Stepwise edits to a nanobody against a Bacillus cereus group protein

The target was the group-specific protein from the Bacillus cereus group, or possibly one domain of it.

Target sequence: MIKSQKIEFEGYSNSMQRNYYSIRFYNEFDKTKFAMNFNLRLIDPCIQAEPDLNDPLVINVNFVNYSEKYVLSLIQQFAI

Starting nanobody, numbered sequentially along the chain: EVQLQASGGGLVQAGGSLRLSCAASGSTDDIVAWAWYRQSPGKERELVAKSLVIGTYYADSVKGRFTISNDAAKNTVDLQMNSLKPEDTAVYYCNAVVFESVGRIIDYIEVWGQGTQVTVSS

Here is the predicted structure of the unmutated complex.
């Protein structure tokens, strides 16, 4: 069964020089679990899952040199 | 807008093998995950195998006997079933997870194929 989180494409960030998706979780446990598992399996400077500075329930997945489809496949695997 | 067509079912003797195949048509570039499920009469549908971007999942009852594989060029997912047992008798369904964009919002939805019957006789 596919879990429901809020996933949005935020576009290109000039400050990061990268596109990113935001993922808003229902609780901090699921958010922390996602970020930890994602970063442990994907030790790659071209894609990172980072906590949002303002919303404690949001993880931002920024990427460069990856297709949007590949990133969405990773998000599906680790967050859904 | 994604349609799945499963094939390859049939009657086989215990210990035999079958290969199921599932072909996708339509907006196949949006597919992000594949799975095979099965359902025996009077039982709930159960996950058999799932193809992930990193790794694969198999139900304990089929591990070592079944192999899921996908071919991105052909937009197909297969299930190789070896050492079949009577308890593997079921209708097998292929499943895909497809992403959908509405404005900036991303949703994941499941798409199901029609079932294909697998019958394993003793």
């Amino acid at each position: 069964m596919i879990k429901s989180q809020k996933i949005e494409f935020e576009g290109y960030s000039n400050s990061m020089q990268r596109n990113y998706y935001s993922i808003r979780f229902y609780n901090e446990f699921d958010k922390t679990k996602f970020a930890m598992n994602f970063n442990l399996r994907l030790i790659d400077p071209c894609i990172q899952a980072e906590p949002d500075l303002n919303d404690p329930l949001v993880i931002n997945v920024n990427f460069v040199n990856y297709s949007e489809k590949y990133v969405l496949s990773l998000i599906q695997q680790f967050a859904i | 807008e994604v349609q799945l067509q499963a094939s390859g079912g049939g009657l086989v003797q215990a210990g035999g093998s079958l290969r199921l195949s599932c072909a996708a048509s339509g907006s196949t570039d949006d597919i992000v995950a594949w799975a095979w499920y099965r359902q025996s009469p009077g039982k709930e549908r159960e996950l058999v195998a799932k193809s992930l971007v990193i790794g694969t999942y198999y139900a304990d009852s089929v591990k070592g006997r079944f192999t899921i594989s996908n071919d991105a060029a052909k937009n197909t997912v297969d299930l190789q079933m070896n050492s079949l047992k009577p308890e593997d008798t079921a209708v097998y369904y292929c499943n895909a997870v497809v992403f959908e964009s509405v404005g900036r919002i991303i949703d994941y939805i499941e798409v199901w194929g029609q079932g294909t019957q697998v019958t394993v006789s003793s």

All structures and binding effects described here were computed, and none was measured.

Step 1. The edit E110D had a strongly unfavorable predicted effect on binding. The binder's Glu110, in CDR3, had rested against target Ile2, and with Asp the complex could not be modelled reliably. Asp keeps the charge but is one methylene shorter, so reach may have mattered, although one contact hardly explained so large a loss. The starting design remained the running best.

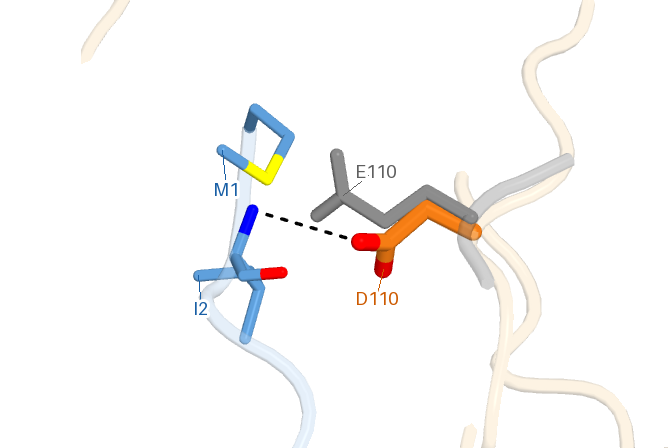
Close-up of E110D near target Met1 and Ile2, with the old side chain in gray, the new one in orange and target residues in blue. Throughout, dashed lines are the polar contacts of just the one model drawn; the text goes by what most predictions agree on, which may be fewer bonds.

Step 2. With E110Y, the binder was predicted to grip the target far worse, and the edit was dropped. An aromatic ring could in principle cover target Ile2, but no dependable binding arrangement emerged. Since both a shorter acid and a bulky neutral residue fared badly, the position seemed to favor the particular length and flexibility of Glu.

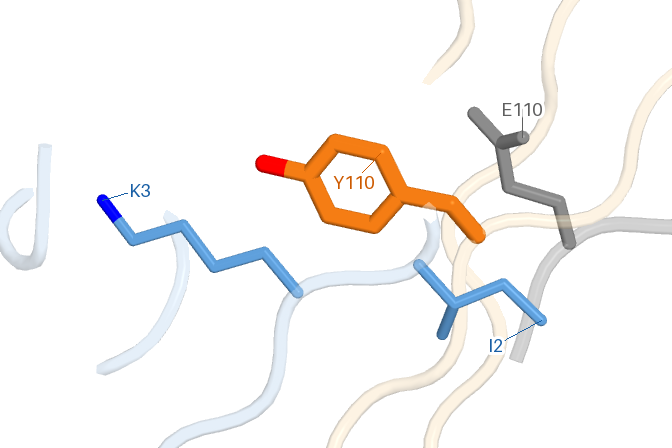
E110Y shown with target Ile2 and Lys3.

Step 3. For binding to the target, the combination of T28S, V97I and F99Y was predicted to be very harmful. In the running best, CDR1 residue Thr28 only grazed target Lys69, while CDR3 residues Val97 and Phe99 lay against target Gln76 and Leu72, respectively. Each change was chemically modest, yet the variant could not be placed with confidence. The loss could not be assigned to one edit, and the set was discarded.

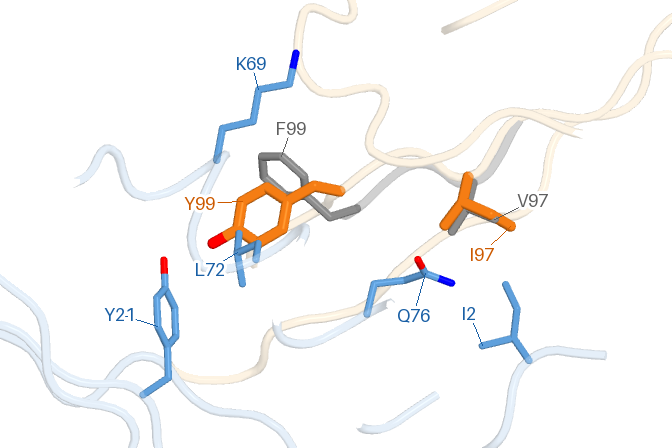
F99Y and V97I laid onto the earlier design's pose, with target Ile2, Tyr21, Lys69, Leu72 and Gln76.

Step 4. L52F appeared to improve predicted binding, and the variant became the running best. The binder's Leu52, in CDR2, had leaned on Gln77 of a target helix, and Phe kept the same partner. The gain may therefore have come from a better fit, with the flat ring covering more of the glutamine side chain than the branched Leu could.

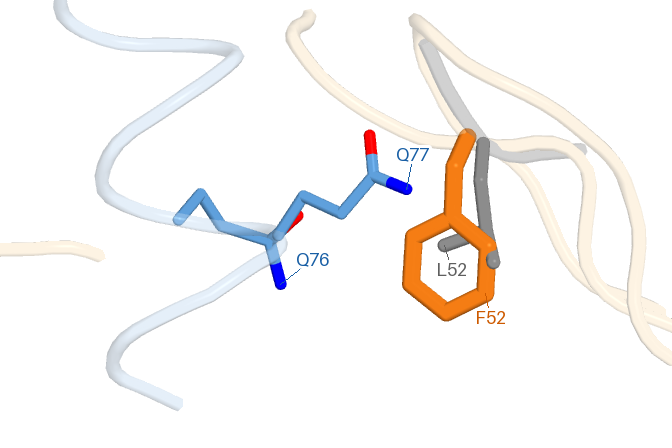
L52F shown with target Gln76 and Gln77.

Step 5. Following I105T, the binder was expected to bind less tightly, and the edit was not retained at this step. Ile105 in CDR3 had pressed against Glu8 on a target strand, whereas the smaller, more polar Thr only brushed Ile7 and Glu8. The neighboring binder residue Arg104 lost its salt bridges to target Glu8 and Glu10 and its backbone hydrogen bond with Phe9. New side contacts, from Arg104 to target Phe9 and from binder Asp107 to target Lys6, apparently did not compensate. In this background, the loop seemed to sit less securely on the strand.

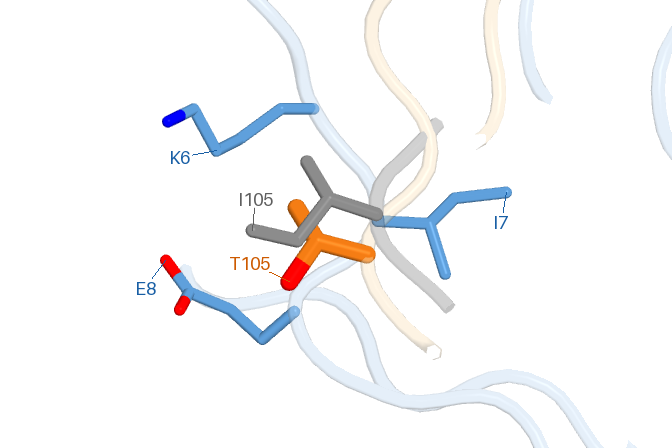
I105T shown with target Lys6, Ile7 and Glu8.

Step 6. The predicted effect of R104D on binding was strongly unfavorable. The binder's Arg104 had lain along target Glu8, formed salt bridges with Glu8 and Glu10, and paired its backbone with Phe9. Asp would bring a short, negative side chain toward two carboxylates, probably replacing attraction with repulsion. No reliable complex was obtained, and Arg104 was kept.

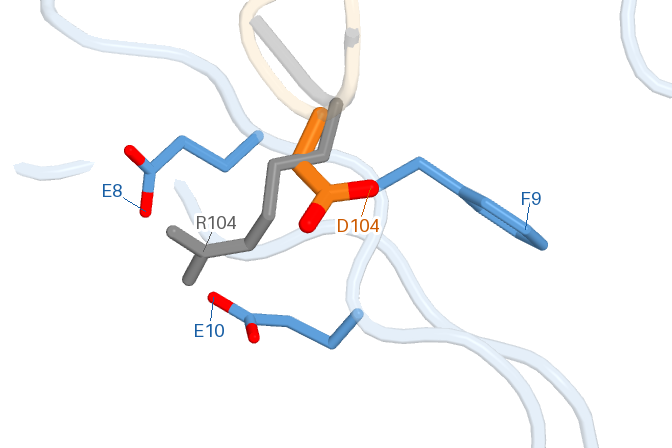
R104D laid onto the earlier design's pose, with target Glu8, Phe9 and Glu10.

Step 7. With V53P, the modelled grip on the target was far worse, and the edit was rejected. Val53 in CDR2 had nestled among Tyr70, Ser73 and Leu74 on the target's helical surface, while the variant had no well-defined placement. Proline is nonpolar, but it lacks the branched shape of Val and restricts the backbone, either of which could have spoiled the fit.

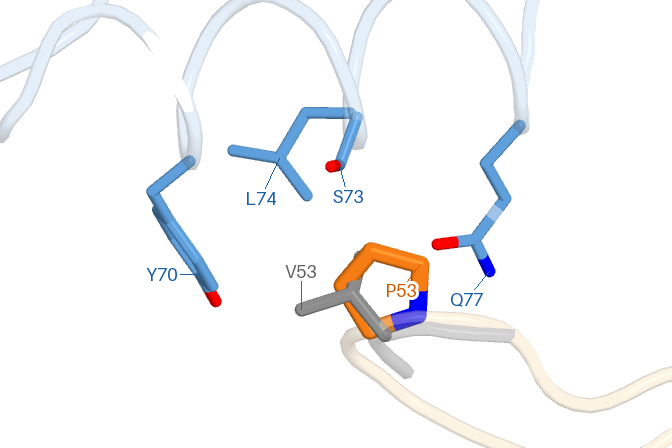
V53P shown with target Tyr70, Ser73, Leu74 and Gln77.

Step 8. For binding to the target, I105P was computed to be very harmful and was discarded. The contact of binder Ile105 with target Glu8 gave way to an uncertain binding geometry. Position 105 lies between binder Arg104 and Ile106, whose backbones hydrogen-bonded to target Phe9 and Ile7. Proline, with its constrained ring and no amide hydrogen, plausibly distorted this strand-like pairing.

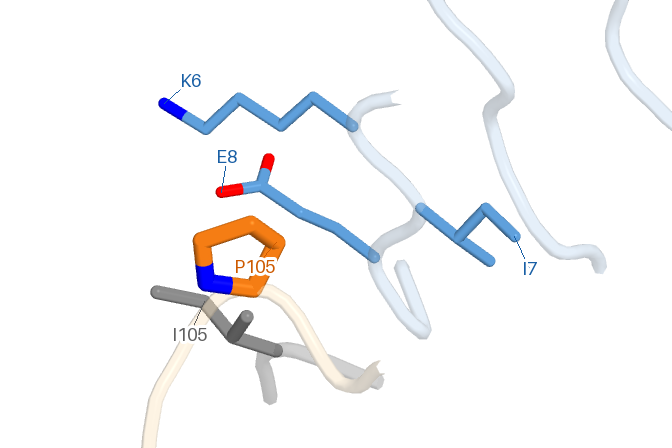
I105P laid onto the earlier design's pose, with target Lys6, Ile7 and Glu8.

Step 9. V53N appeared to impair predicted binding severely, leaving no trustworthy model of the complex, so Val53 stayed. Asn is close to Val in size, but its amide would face the largely nonpolar surface of target Tyr70 and Leu74, beside Ser73. Together with the proline result, this suggested that the site needed both a hydrophobic side chain and a suitable shape.

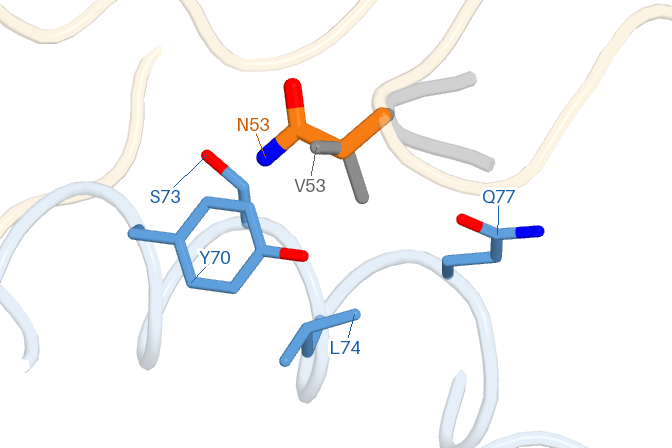
V53N laid onto the earlier design's pose, with target Tyr70, Ser73, Leu74 and Gln77.

Step 10. Following Y108S, the binder was expected to bind far less tightly, and the edit was dropped. Tyr108 in CDR3 had touched target Ile7, Leu72, Gln76 and Ile80 and hydrogen-bonded to the backbone of Leu72, bridging strand and helix. Ser retains a hydroxyl but has neither the reach nor the ring, which probably explained why no convincing complex was found.

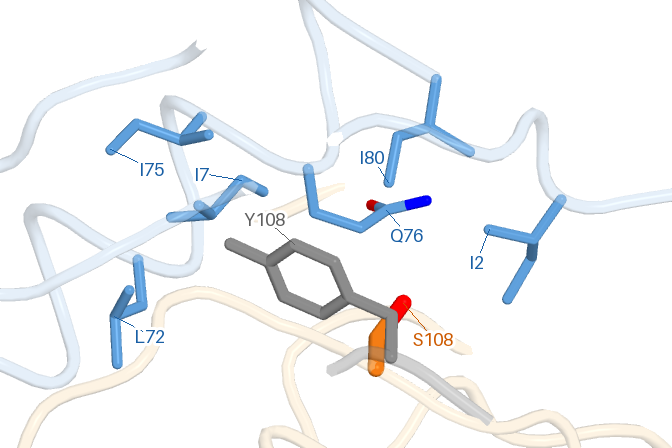
Y108S laid onto the earlier design's pose, with target Ile2, Ile7, Leu72, Ile75, Gln76 and Ile80.

Step 11. Y108K had a strongly unfavorable predicted effect, and the running best was unchanged. The binder's position on the target again became uncertain. Lys is long, but its flexible chain offers little of the flat surface of Tyr, and its charge would be costly to bury among target Ile7, Leu72 and Ile80. Length alone seemed insufficient here.

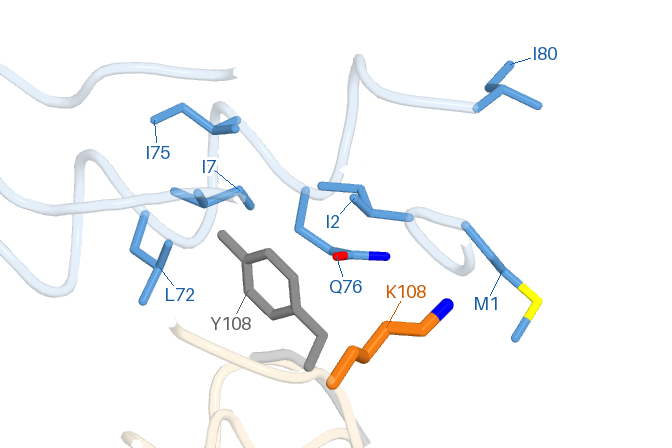
Y108K shown with target Met1, Ile2, Ile7, Leu72, Ile75, Gln76 and Ile80.

Step 12. With F52T, the binder was predicted to grip the target far worse, and Phe52 was kept. Its ring had covered target Gln77, whereas Thr gave no credible bound arrangement. The order of Phe ahead of Leu, with the small, polar Thr well behind, was consistent with a need for broad nonpolar surface at this CDR2 position.

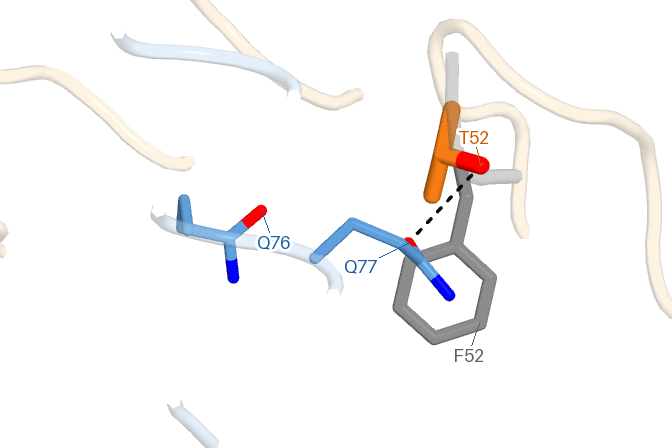
F52T shown with target Gln76 and Gln77.

Step 13. For binding to the target, Y108W was predicted to be harmful, though less so than Ser or Lys, and was not adopted. Trp still met target Ile7 and Gln76 but lost the contacts with Leu72 and Ile80 and the hydrogen bond to the Leu72 backbone. Elsewhere, binder Val32 traded target Gln76 for Lys69, and binder Asp107 reached target Lys3. An aromatic ring thus preserved part of the fit, but the bulk of the indole and the missing hydroxyl probably cost the rest.

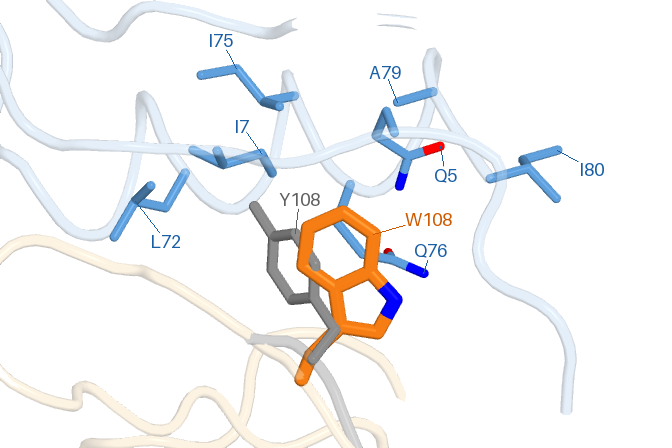
Y108W shown with target Gln5, Ile7, Leu72, Ile75, Gln76, Ala79 and Ile80.

Step 14. F99Y appeared to improve predicted binding and joined L52F in the running best. The binder's Phe99 had contacted target Leu72, and Tyr kept that contact while extending to Lys69. The added hydroxyl may suit the boundary between a nonpolar residue and a charged one. This pointed toward T28S, V97I or the combination as the problem in step 3, although that variant also lacked Phe52.

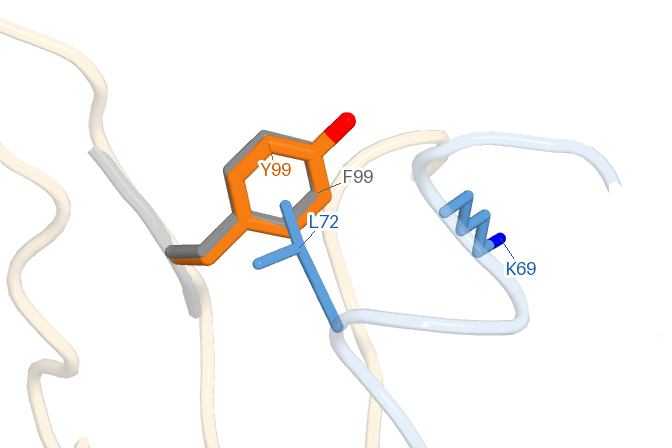
F99Y shown with target Lys69 and Leu72.

Step 15. Following F52I, V53H and I106V together, the binder was expected to bind far less tightly, and all three were dropped. Binder Phe52 had covered target Gln77, and Val53 had fitted against Tyr70, Ser73 and Leu74, with a backbone hydrogen bond to Gln77. Binder Ile106 had paired its backbone with target Ile7 and set its side chain against Ile7, Tyr21 and Leu72. Removing a ring, introducing a larger polar residue or shortening a hydrophobic one could each explain the unresolved placement, and their effects were not separable.

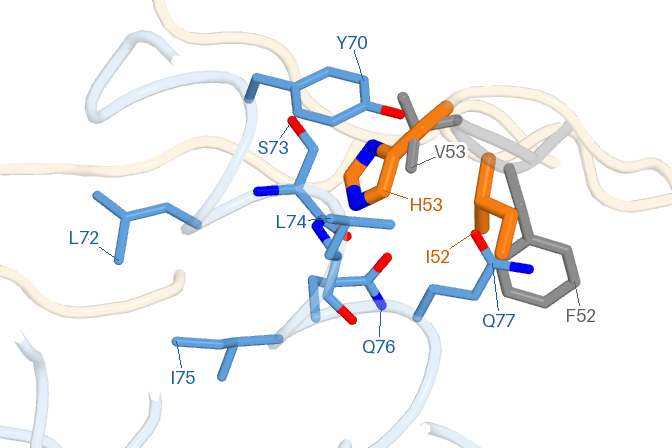
V53H and F52I laid onto the earlier design's pose, with target Tyr70 and Leu72 through Gln77.

Step 16. The computed effect of R104L was strongly unfavorable for binding, so Arg104 remained. Leu could in principle lie against target Glu8, but it cannot form the salt bridges to Glu8 and Glu10, and the complex was not reliably modelled. Since a neutral residue fared badly as well as Asp, the attraction supplied by Arg probably mattered, beyond the avoidance of repulsion.

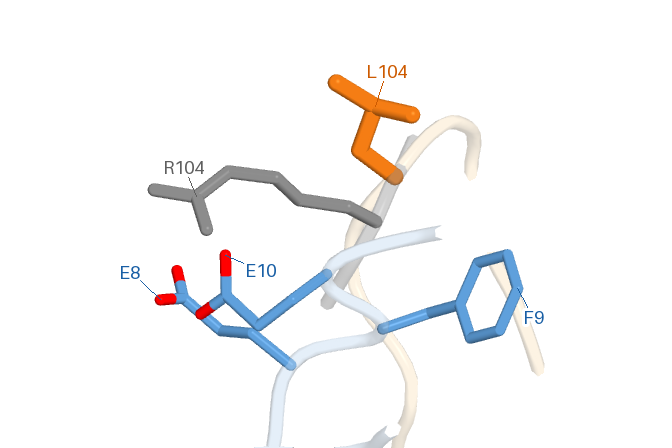
R104L laid onto the earlier design's pose, with target Glu8, Phe9 and Glu10.

Step 17. With Y99R, the predicted grip on the target was far worse, and the edit was rejected. The binder's Tyr99 had spanned target Lys69 and Leu72, while Arg yielded no dependable complex. The change removed the ring that both Phe and Tyr had offered to Leu72 and would put a positive charge near Lys69, two plausible sources of the loss.

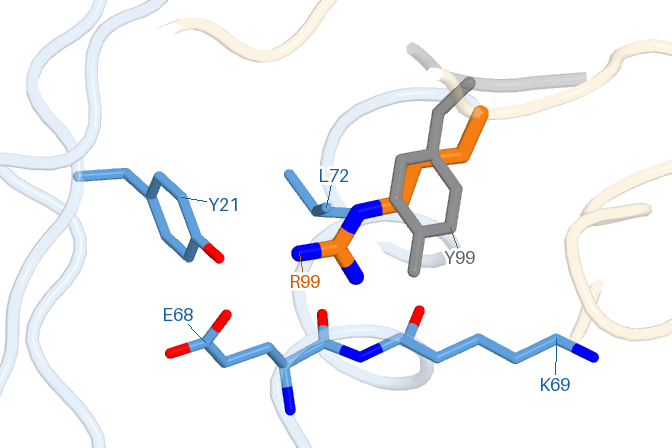
Y99R laid onto the earlier design's pose, with target Tyr21, Glu68, Lys69 and Leu72.

Step 18. For binding to the target, the combination of I54L, S101R and I105T was predicted to be beneficial, and all three entered the running best. In CDR2, Leu54 kept the backbone hydrogen bonds of Ile54 to target Arg41 and Gln77 and its contacts with Leu42 and Leu74, while adding nonpolar contact with Arg41 and Phe78. In CDR3, Ser101 had lacked a consistent partner, but Arg101 formed a salt bridge with target Glu68. Binder Thr105 again only skimmed target Ile7 and Glu8, and binder Tyr108 lost a hydrogen bond to the Gln76 backbone. Unlike in step 5, Arg104 kept its interactions. Because I105T alone had been unfavorable, the gain probably came from position 54, position 101 or both, but neither was tested separately.

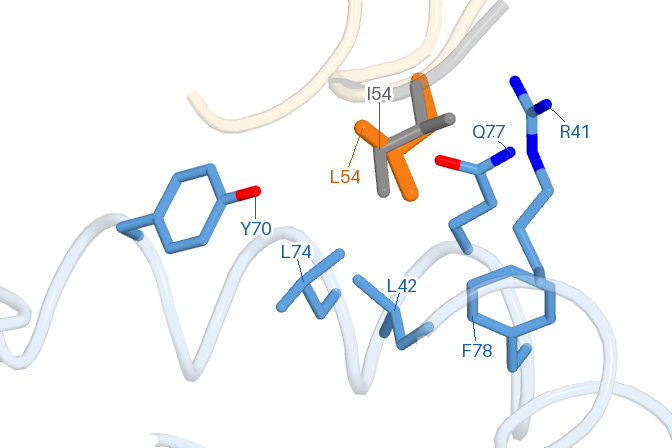
I54L shown with target Arg41, Leu42, Tyr70, Leu74, Gln77 and Phe78.

Step 19. D29Y, Y99R and R104K together appeared to impair predicted binding severely and were discarded. Binder Asp29, in CDR1, had made a backbone hydrogen bond to target Lys69, Tyr99 had touched Lys69 and Leu72, and Arg104 had engaged Glu8, Phe9 and Glu10. The variant could not be positioned with any certainty. Y99R alone had caused a similar loss, so this step did not reveal whether Tyr29 or the charge-preserving Lys104 would be tolerated.

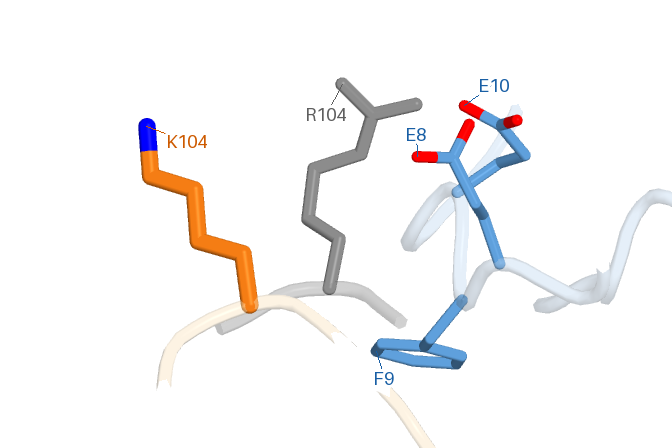
R104K laid onto the earlier design's pose, with target Glu8, Phe9 and Glu10.

The best design overall was that of step 18, carrying L52F, I54L, F99Y, S101R and I105T. It was predicted to bind far better than the starting nanobody, and its interface was modelled with confidence.

Final sequence: EVQLQASGGGLVQAGGSLRLSCAASGSTDDIVAWAWYRQSPGKERELVAKSFVLGTYYADSVKGRFTISNDAAKNTVDLQMNSLKPEDTAVYYCNAVVYERVGRTIDYIEVWGQGTQVTVSS

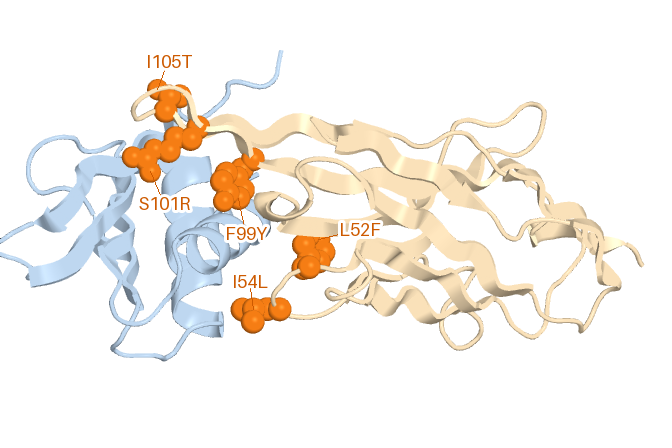
The whole final complex, with the target in pale blue, the binder in pale orange and side chains that differ from the start as orange spheres.

The predictions favored a binder that engaged the target's strand and helical surface together. Along the strand, they favored Arg104 facing target Glu8 and Glu10, backbone pairing through binder positions 104 and 106, and hydrophobic Ile106 against target Ile7, Tyr21 and Leu72. The binder's Tyr108 linked the two surfaces, with its ring among nonpolar residues and a hydrogen bond to the target Leu72 backbone.

On the helical side, they favored aromatic binder residues at 52 and 99, with Phe on target Gln77 and Tyr across Lys69 and Leu72. Compact, nonpolar Val53 suited target Tyr70 and Leu74. Leu54 reaching target Phe78 and Arg101 pairing with Glu68 were supported only as part of a combination. Binder Asp29 and Ile31 held target Lys69 through backbone hydrogen bonds, while Val32 and Val97 rested on Gln76.

The predictions disfavored proline at binder positions 53 and 105, Asn at 53, Thr at 52, Arg at 99, and Asp or Leu at 104. They also disfavored replacing Tyr108 with a small, charged or bulkier residue, and replacing Glu110 with Asp or Tyr, for reasons the contacts left unclear. Thr105 was carried along in the best design but was unfavorable on its own.